The target was a DUF2185 domain-containing protein from Pseudomonadota. Its binding site was a partly hydrophobic stretch of β-strands, bordered by helices and loops carrying charged side chains.

Target sequence: MLWKFEDPQNVAVFVNRRAIQDGGWIARVVHDDDDGAWQFHAHGSEEVDEKDIMILSLRNIVKKDSTIMQLADLPYGWHAWRETKSSPWKRGKRV

The starting binder was a 119-residue nanobody: EVQLVESGGGLVQPGGSLRLSCAASGRTSILNSMGWFRQAPGQEREFVALIQLDIDFTDYSDSAKGRFTISRDNAKNTVYLQMNSLKPEDTGVYFCAAQDADNYKKFYWGQGTQVTVSS

Modelled complex:
């Protein structure tokens, strides 16, 4: 797989466990403007329980969902979202 | 309010093995995950391995996968890193880290244990 992120493959990222547990999928991606951290969130919940947020390598996230590589150029302070697992990613600047 | 103490580092020949331990004390019920990072001189601290404390889930960096195994002993609040097939590039200070369950960007860090792999 050709790696497109500026971040190293082994960089630690934040993921809502519900996005990677059985039946889950990544519905929203955030590239934080203050520290450049990546966050990966599940469909359905506006409220995030911080106990659900865990750390994974960015490579493992891309292995679980290869469409994440399409977001390698997502700028600091932007986010991406999709309505279904098969929908194209939409992106915009966070408000 | 959480303290992490690493042990098990040392000098080993290439191809050798070491087992690192990280004992957590204090308010350990507030921890979500524990893991290992390492730092070589002149390098940034890098992720090595992670274990979740409330579900059966582990993750590894590419350099660790297949050679290192993270495990835990809940009765002792201790996490282990079994490092096999060690290479000179594994040399560095290995830090235990623990993630706060209520503030996912807050981490508690140990003081580190030195691992040196040289012929």
């Amino acid at each position: 797989m050709l790696w497109k992120f500026e971040d190293p493959q082994n960089v630690a990222v934040f993921v809502n466990r519900r996005a990677i547990q059985d039946g889950g999928w990544i519905a929203r991606v955030v590239h934080d403007d203050d520290d450049g951290a990546w966050q990966f969130h599940a469909h359905g919940s506006e409220e995030v329980d911080e106990k659900d947020i865990m750390i994974l390598s960015l490579r493992n996230i891309v292995k679980k969902d290869s469409t994440i590589m399409q977001l390698a150029d997502l700028p600091y302070g932007w986010h991406a979202w999709r309505e279904t697992k098969s929908s194209p990613w939409k992106r915009g600047k966070r408000v | 309010e959480v303290q992490l103490v690493e042990s098990g580092g040392g000098l080993v020949q290439p191809g050798g093995s070491l087992r690192l331990s990280c004992a957590a004390s204090g308010r350990t019920s507030i921890l979500n995950s524990m893991g290992w990072f390492r730092q070589a001189p002149g390098q940034e601290r890098e992720f090595v391995a992670l274990i979740q404390l409330d579900i059966d889930f582990t993750d590894y960096s590419d350099s660790a996968k297949g050679r290192f195994t993270i495990s835990r002993d809940n009765a002792k609040n201790t996490v282990y890193l079994q490092m096999n097939s060690l290479k000179p590039e594994d040399t560095g200070v290995y830090f235990c880290a623990a993630q706060d369950a209520d503030n996912y960007k807050k981490f508690y860090w140990g003081q580190g244990t030195q691992v040196t792999v040289s012929s």

Nothing was measured at the bench, so all structures and outcomes here came from a structure prediction model. Residues are numbered sequentially along each chain, with no antibody numbering scheme, and each design was built on the current lead and compared with it.

In the starting model, the binder's CDR2 lay against target M54, I55 and L56, while CDR3 covered target F14. Salt bridges joined binder D54 to target R17, binder D62 to target R59, and binder K105 to target D32 and D35.

The first design carried Q99→I in CDR3 and was predicted to underperform the starting binder. The glutamine had packed against target I55, but with isoleucine the model could not place the binder confidently. A hydrophobic neighbor was evidently no guarantee that a branched, nonpolar side chain would fit.

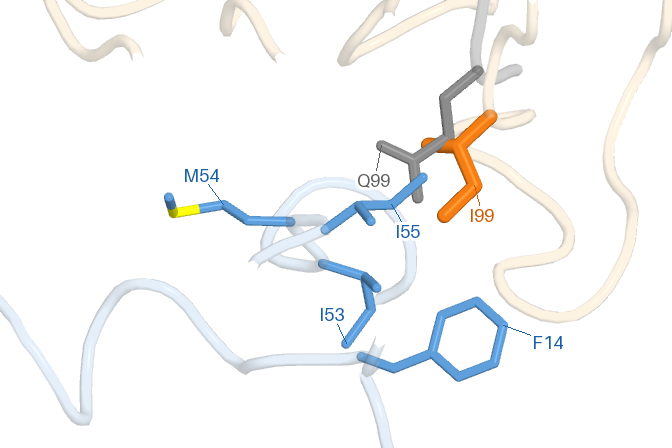
Q99→I near target F14, I53, M54 and I55, with the old side chain gray, the new one orange and target residues blue. Here and below, any dashes link polar atoms that lie close in one sampled model; a bond that most other predictions lack is treated as absent in the text.

D102→S, also in CDR3, came out as a possible no-op for predicted affinity and was not kept. The aspartate had only grazed target E50 and K51, and serine just brushed E50. Binder I55 picked up packing against target R17, but the charge at 102 seemed to matter little.

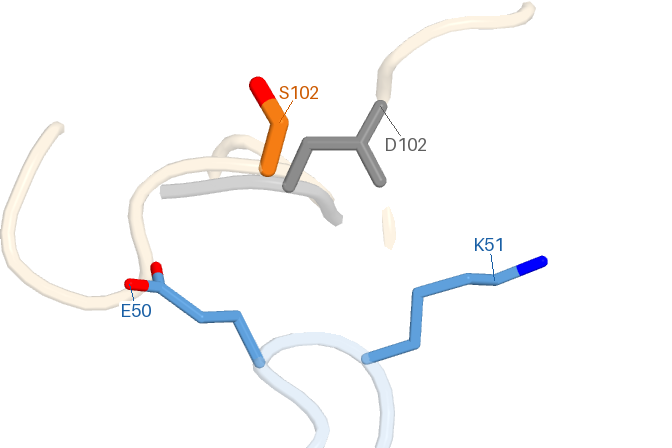
D102→S beside target E50 and K51.

With D59→N/Y104→F swapped in, the nanobody ended up a stronger predicted binder and became the current lead. In CDR2, D59 had hydrogen-bonded to target N60 and the backbone of target S57. Asparagine bonded to the target I55 backbone instead, still packing on L56. Unlike aspartate, it can donate a hydrogen bond to a strand's exposed carbonyl.

In CDR3, F104 traded the tyrosine's hydrogen bond with target Q39 for packing, and kept its contacts with target F14, E50 and I53. Framework F47 also gained packing on target A12 and I55, while a few contacts elsewhere dropped out. Since the mutations arrived together, neither could take the credit alone.

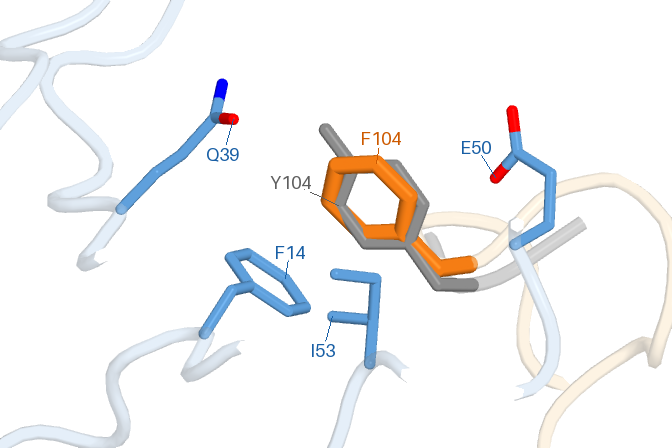
Y104→F among target F14, Q39, E50 and I53.

Bearing Q52→R in CDR2, the binder was predicted to bind much less strongly. Glutamine had rested on target M54, whereas the arginine design had no reliable pose. A longer, positive side chain may have been hard to accommodate near target R17 and K51.

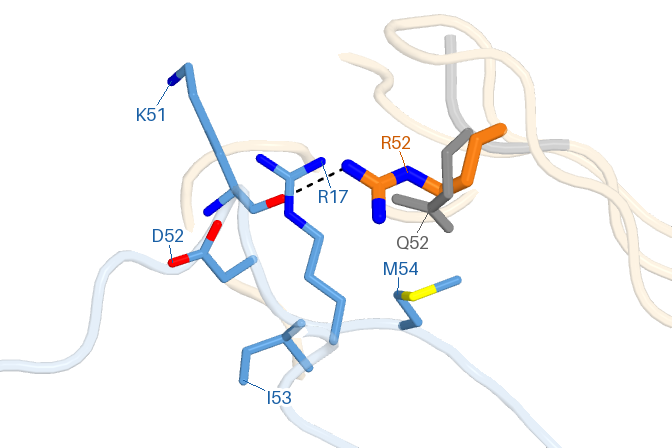
Q52→R with target R17, K51, D52, I53 and M54.

The sequence containing I55→V in CDR2 bound more loosely in the model. The binder's isoleucine had lightly touched target R17 and Q21, and valine reached only R17. Contacts shifted elsewhere too, with binder F47 losing its packing on target S57 and binder Q52 on target M54. Even this peripheral side chain may have helped seat the loop.

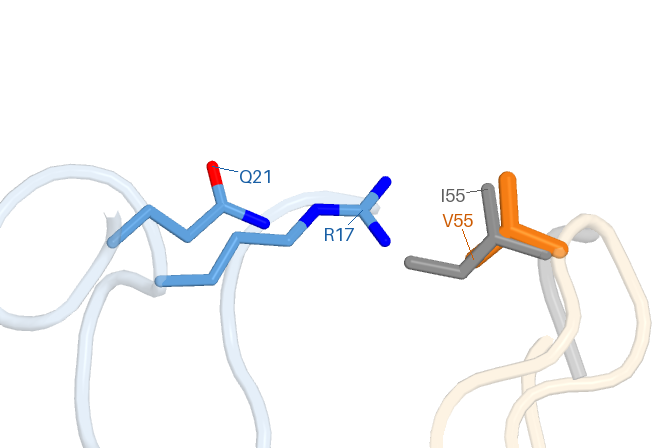
Binder I55→V near target R17 and Q21.

Next came Q99→L/D102→N, which fell far short of the current lead in predicted binding. In the lead, Q99 sat lightly against target I53 and I55, and D102 had formed a salt bridge with target K51. The double mutant gave no trustworthy pose. The earlier results made another hydrophobe at 99 the likelier culprit, but removing the charge at 102 could also have contributed.

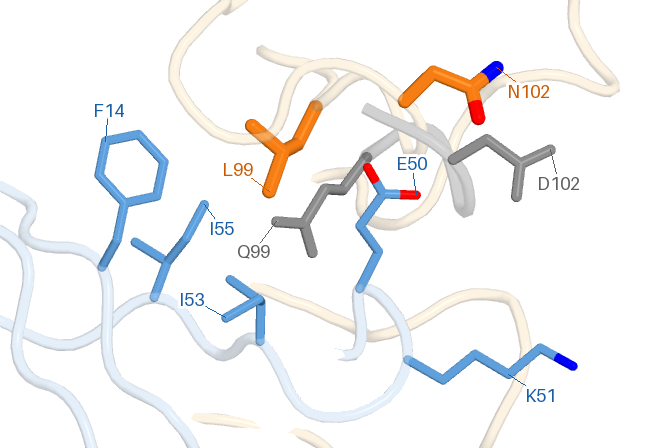
Q99→L/D102→N with target F14, E50, K51, I53 and I55.

Q52→I/F104→R was flagged for a large loss of predicted affinity. It replaced both the glutamine on target M54 and the ring lying against target F14 and I53, and the model found no convincing complex. Putting a charge in that largely nonpolar spot was plausibly costly, although the two effects could not be separated.

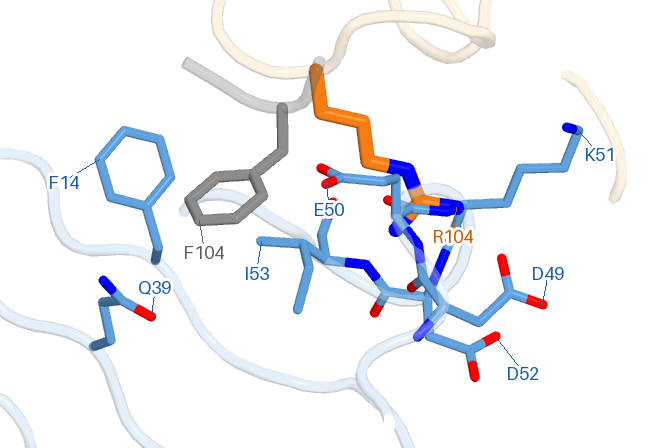
F104→R laid onto the earlier design's pose, with target F14, Q39, D49, E50, K51, D52 and I53.

Swapping in F104→I alone left a far weaker predicted binder. Phenylalanine had spanned target F14, Q39, E50 and I53, while isoleucine left the placement uncertain. Because isoleucine is also hydrophobic, this suggested that the site needed the reach and flat face of an aromatic ring.

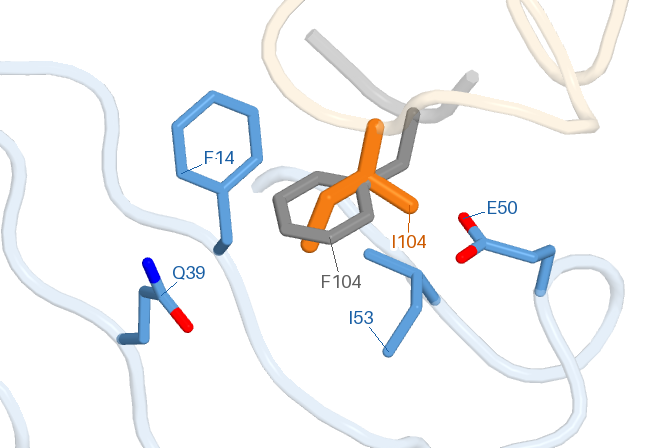
F104→I among target F14, Q39, E50 and I53.

With N103→M in CDR3, the binder was expected to hold the target much less strongly. The asparagine had made only glancing contact with target E50, yet methionine left no dependable pose. The contacts did not explain an effect this large.

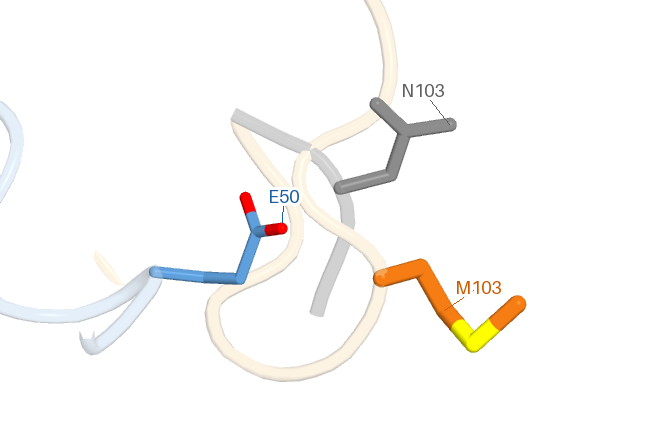
N103→M laid onto the earlier design's pose, next to target E50.

The sequence containing L50→F in CDR2 bound far more tightly in the model and took over as the current lead. Both side chains packed on target I55, but the larger ring probably covered that hydrophobic strand residue more fully. Binder F47 gained a backbone-to-backbone hydrogen bond with target N10, and binder Q99 packed against target I55 again. The salt bridge from binder D102 to target K51 disappeared, so it was apparently dispensable.

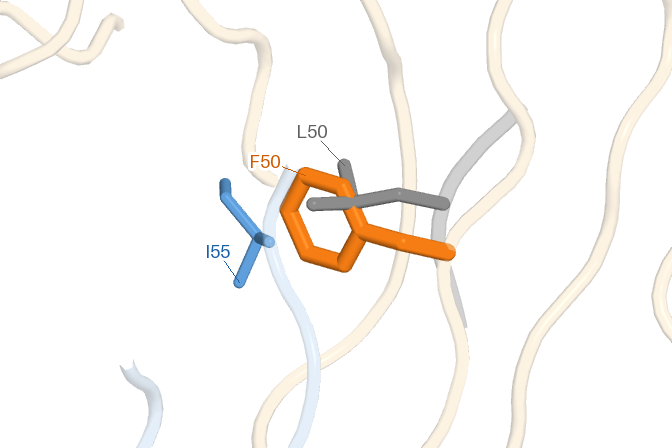
L50→F against target I55.

The design carrying F50→Y underperformed that new lead in the prediction. Tyrosine still packed on target I55, and binder N59 gained a hydrogen bond to target N60. However, binder Q99 lost the hydrogen bond it had been making to the target I53 backbone. The added hydroxyl may have disturbed a snug, nonpolar fit.

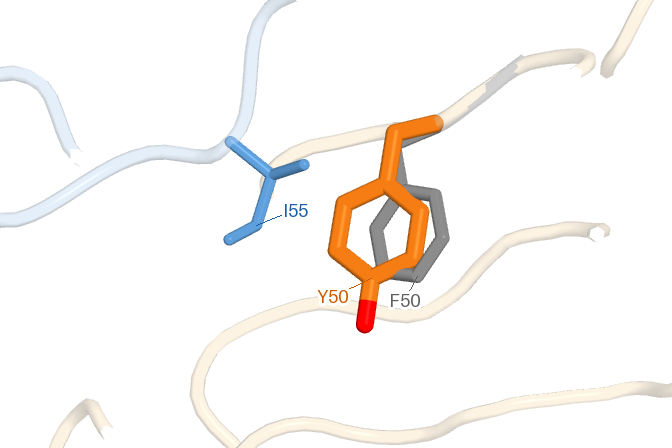
F50→Y against target I55.

N103→D registered as no real change in predicted affinity, so the lead kept its asparagine. Where that residue had skimmed target E50, aspartate brought a like charge close to it, but binder D102 regained its salt bridge with target K51. The two may have offset each other. Set beside methionine, this hinted that a short, polar side chain suited 103.

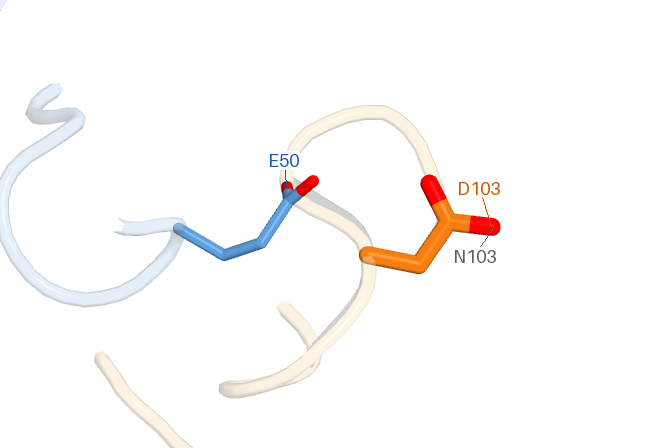
N103→D next to target E50.

Swapping in D54→N/Q99→V produced a much weaker predicted binder, with no well-defined pose. The mutations removed the charge that paired with target R17 and the glutamine that bonded to the target I53 backbone while packing on I55. Either could have been responsible, although valine fitted the pattern of aliphatic residues faring badly at 99.

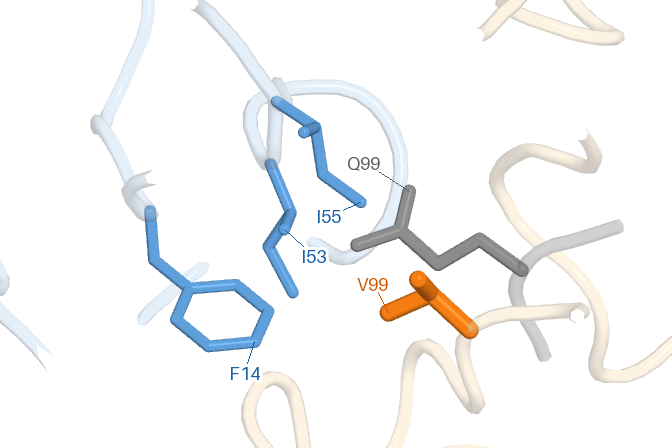
Q99→V with target F14, I53 and I55.

Bearing N59→S, the binder was predicted to bind more strongly, and this design became the current lead. Serine preserved both the hydrogen bond to the target I55 backbone and the packing on target L56. Nearby, binder I55 settled onto target R17, and binder F57 onto target I20 and L56. A smaller side chain making the same bond probably let CDR2 sit closer.

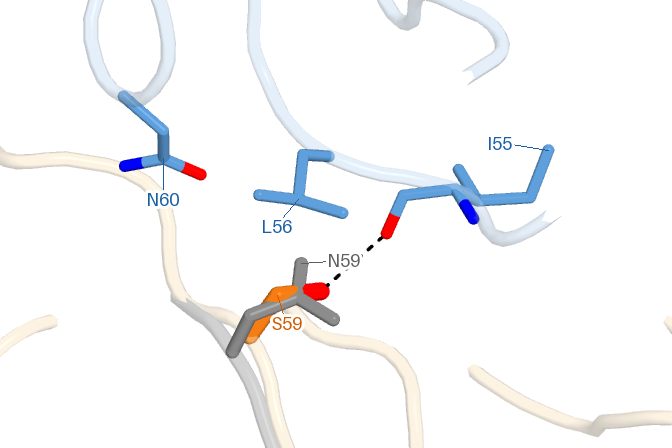
N59→S with target I55, L56 and N60.

The sequence containing I55→L bound far more loosely in the model. Leucine packed on target R17 as isoleucine had, but the adjacent binder D54 lost its salt bridge to that arginine. With valine also falling short, isoleucine's particular shape seemed to matter for positioning this part of the loop.

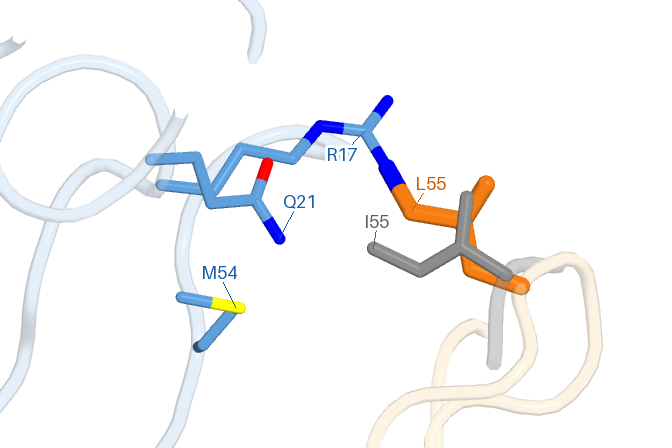
Binder I55→L near target R17, Q21 and M54.

The design with Q52→M/F104→Y trailed the current lead by a wide margin in predicted binding. Methionine only brushed target R17, K51 and M54, where glutamine had packed properly on M54, and binder F57 came off target L56. Tyrosine restored the hydrogen bond to target Q39 and kept the ring's other contacts. That pointed tentatively to position 52, though neither mutation was tested alone.

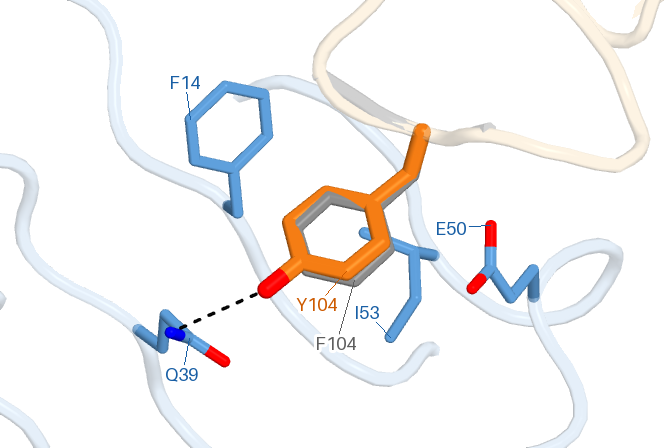
F104→Y among target F14, Q39, E50 and I53.

S59→A was flagged as a loss in predicted affinity. Without the hydroxyl, the hydrogen bond to the target I55 backbone was gone, and alanine made only faint contact with target I55, L56 and N60. Small size alone therefore seemed insufficient to explain serine's advantage.

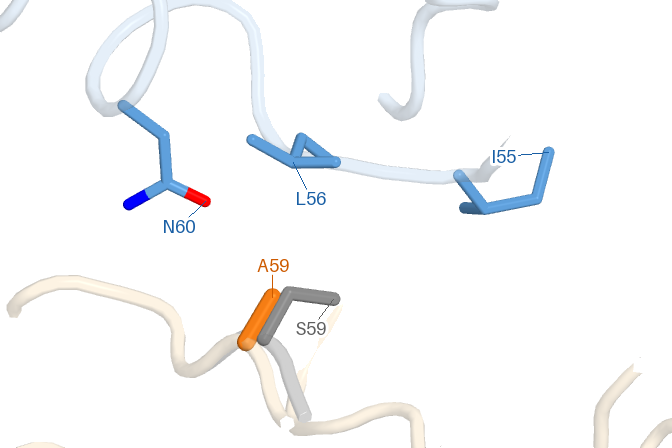
S59→A with target I55, L56 and N60.

With N32→D in CDR1, the nanobody ended up a far weaker predicted binder and could not be placed with confidence. Asparagine had packed on target K51 and hydrogen-bonded to its backbone. Despite that lysine's positive charge, aspartate was a poor substitute, probably because it could not donate the bond and brought negative charge near target E50.

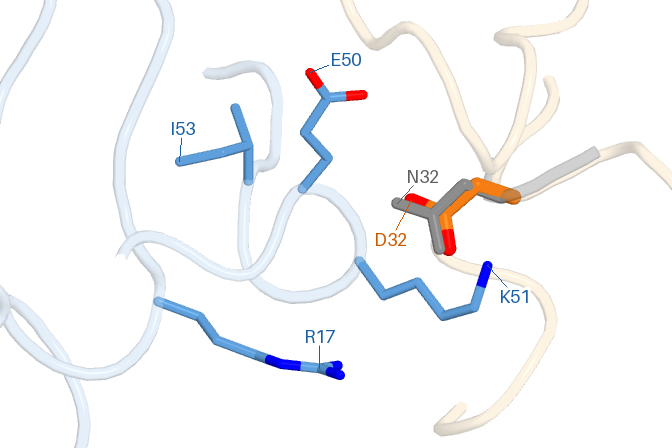
Binder N32→D with target R17, E50, K51 and I53.

The best design overall carried L50→F/D59→S/Y104→F relative to the start. It had a confidently modelled interface and was predicted to bind far better than the starting nanobody.

Final sequence: EVQLVESGGGLVQPGGSLRLSCAASGRTSILNSMGWFRQAPGQEREFVAFIQLDIDFTSYSDSAKGRFTISRDNAKNTVYLQMNSLKPEDTGVYFCAAQDADNFKKFYWGQGTQVTVSS

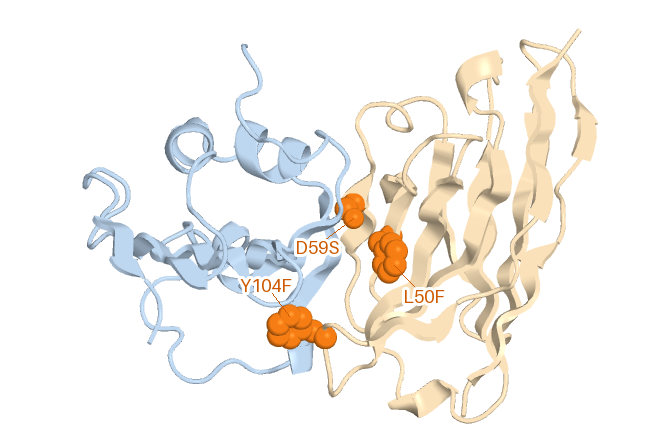
The whole final complex, with the target pale blue, the binder pale orange and the side chains that differ from the start as orange spheres.

For this target, the predictions favored aromatic cover over the hydrophobic strands. That meant phenylalanine at binder 50 on target I55 and a ring at binder 104 against target F14 and I53, supported by binder F47, F57 and F107, which were never varied. They also favored neutral, polar side chains able to bond to the target's backbone: binder S59 to I55, Q99 to I53 and N32 to K51. Binder Q52 on target M54 and binder I55 on target R17 were best left alone.

Around the rim, the final model paired binder D54 with target R17, binder D62 with target R59 and K63, and binder K105 with target D32, D34 and D35, although none of those charges was tested in isolation. Binder 102 and 103 each tolerated a small polar swap. The changes the predictions argued against were aliphatic residues at 99 or 104, methionine at 103, arginine at 52, aspartate at 32, a hydroxyl on the ring at 50, valine or leucine at 55, and loss of the hydrogen bond donor at 59.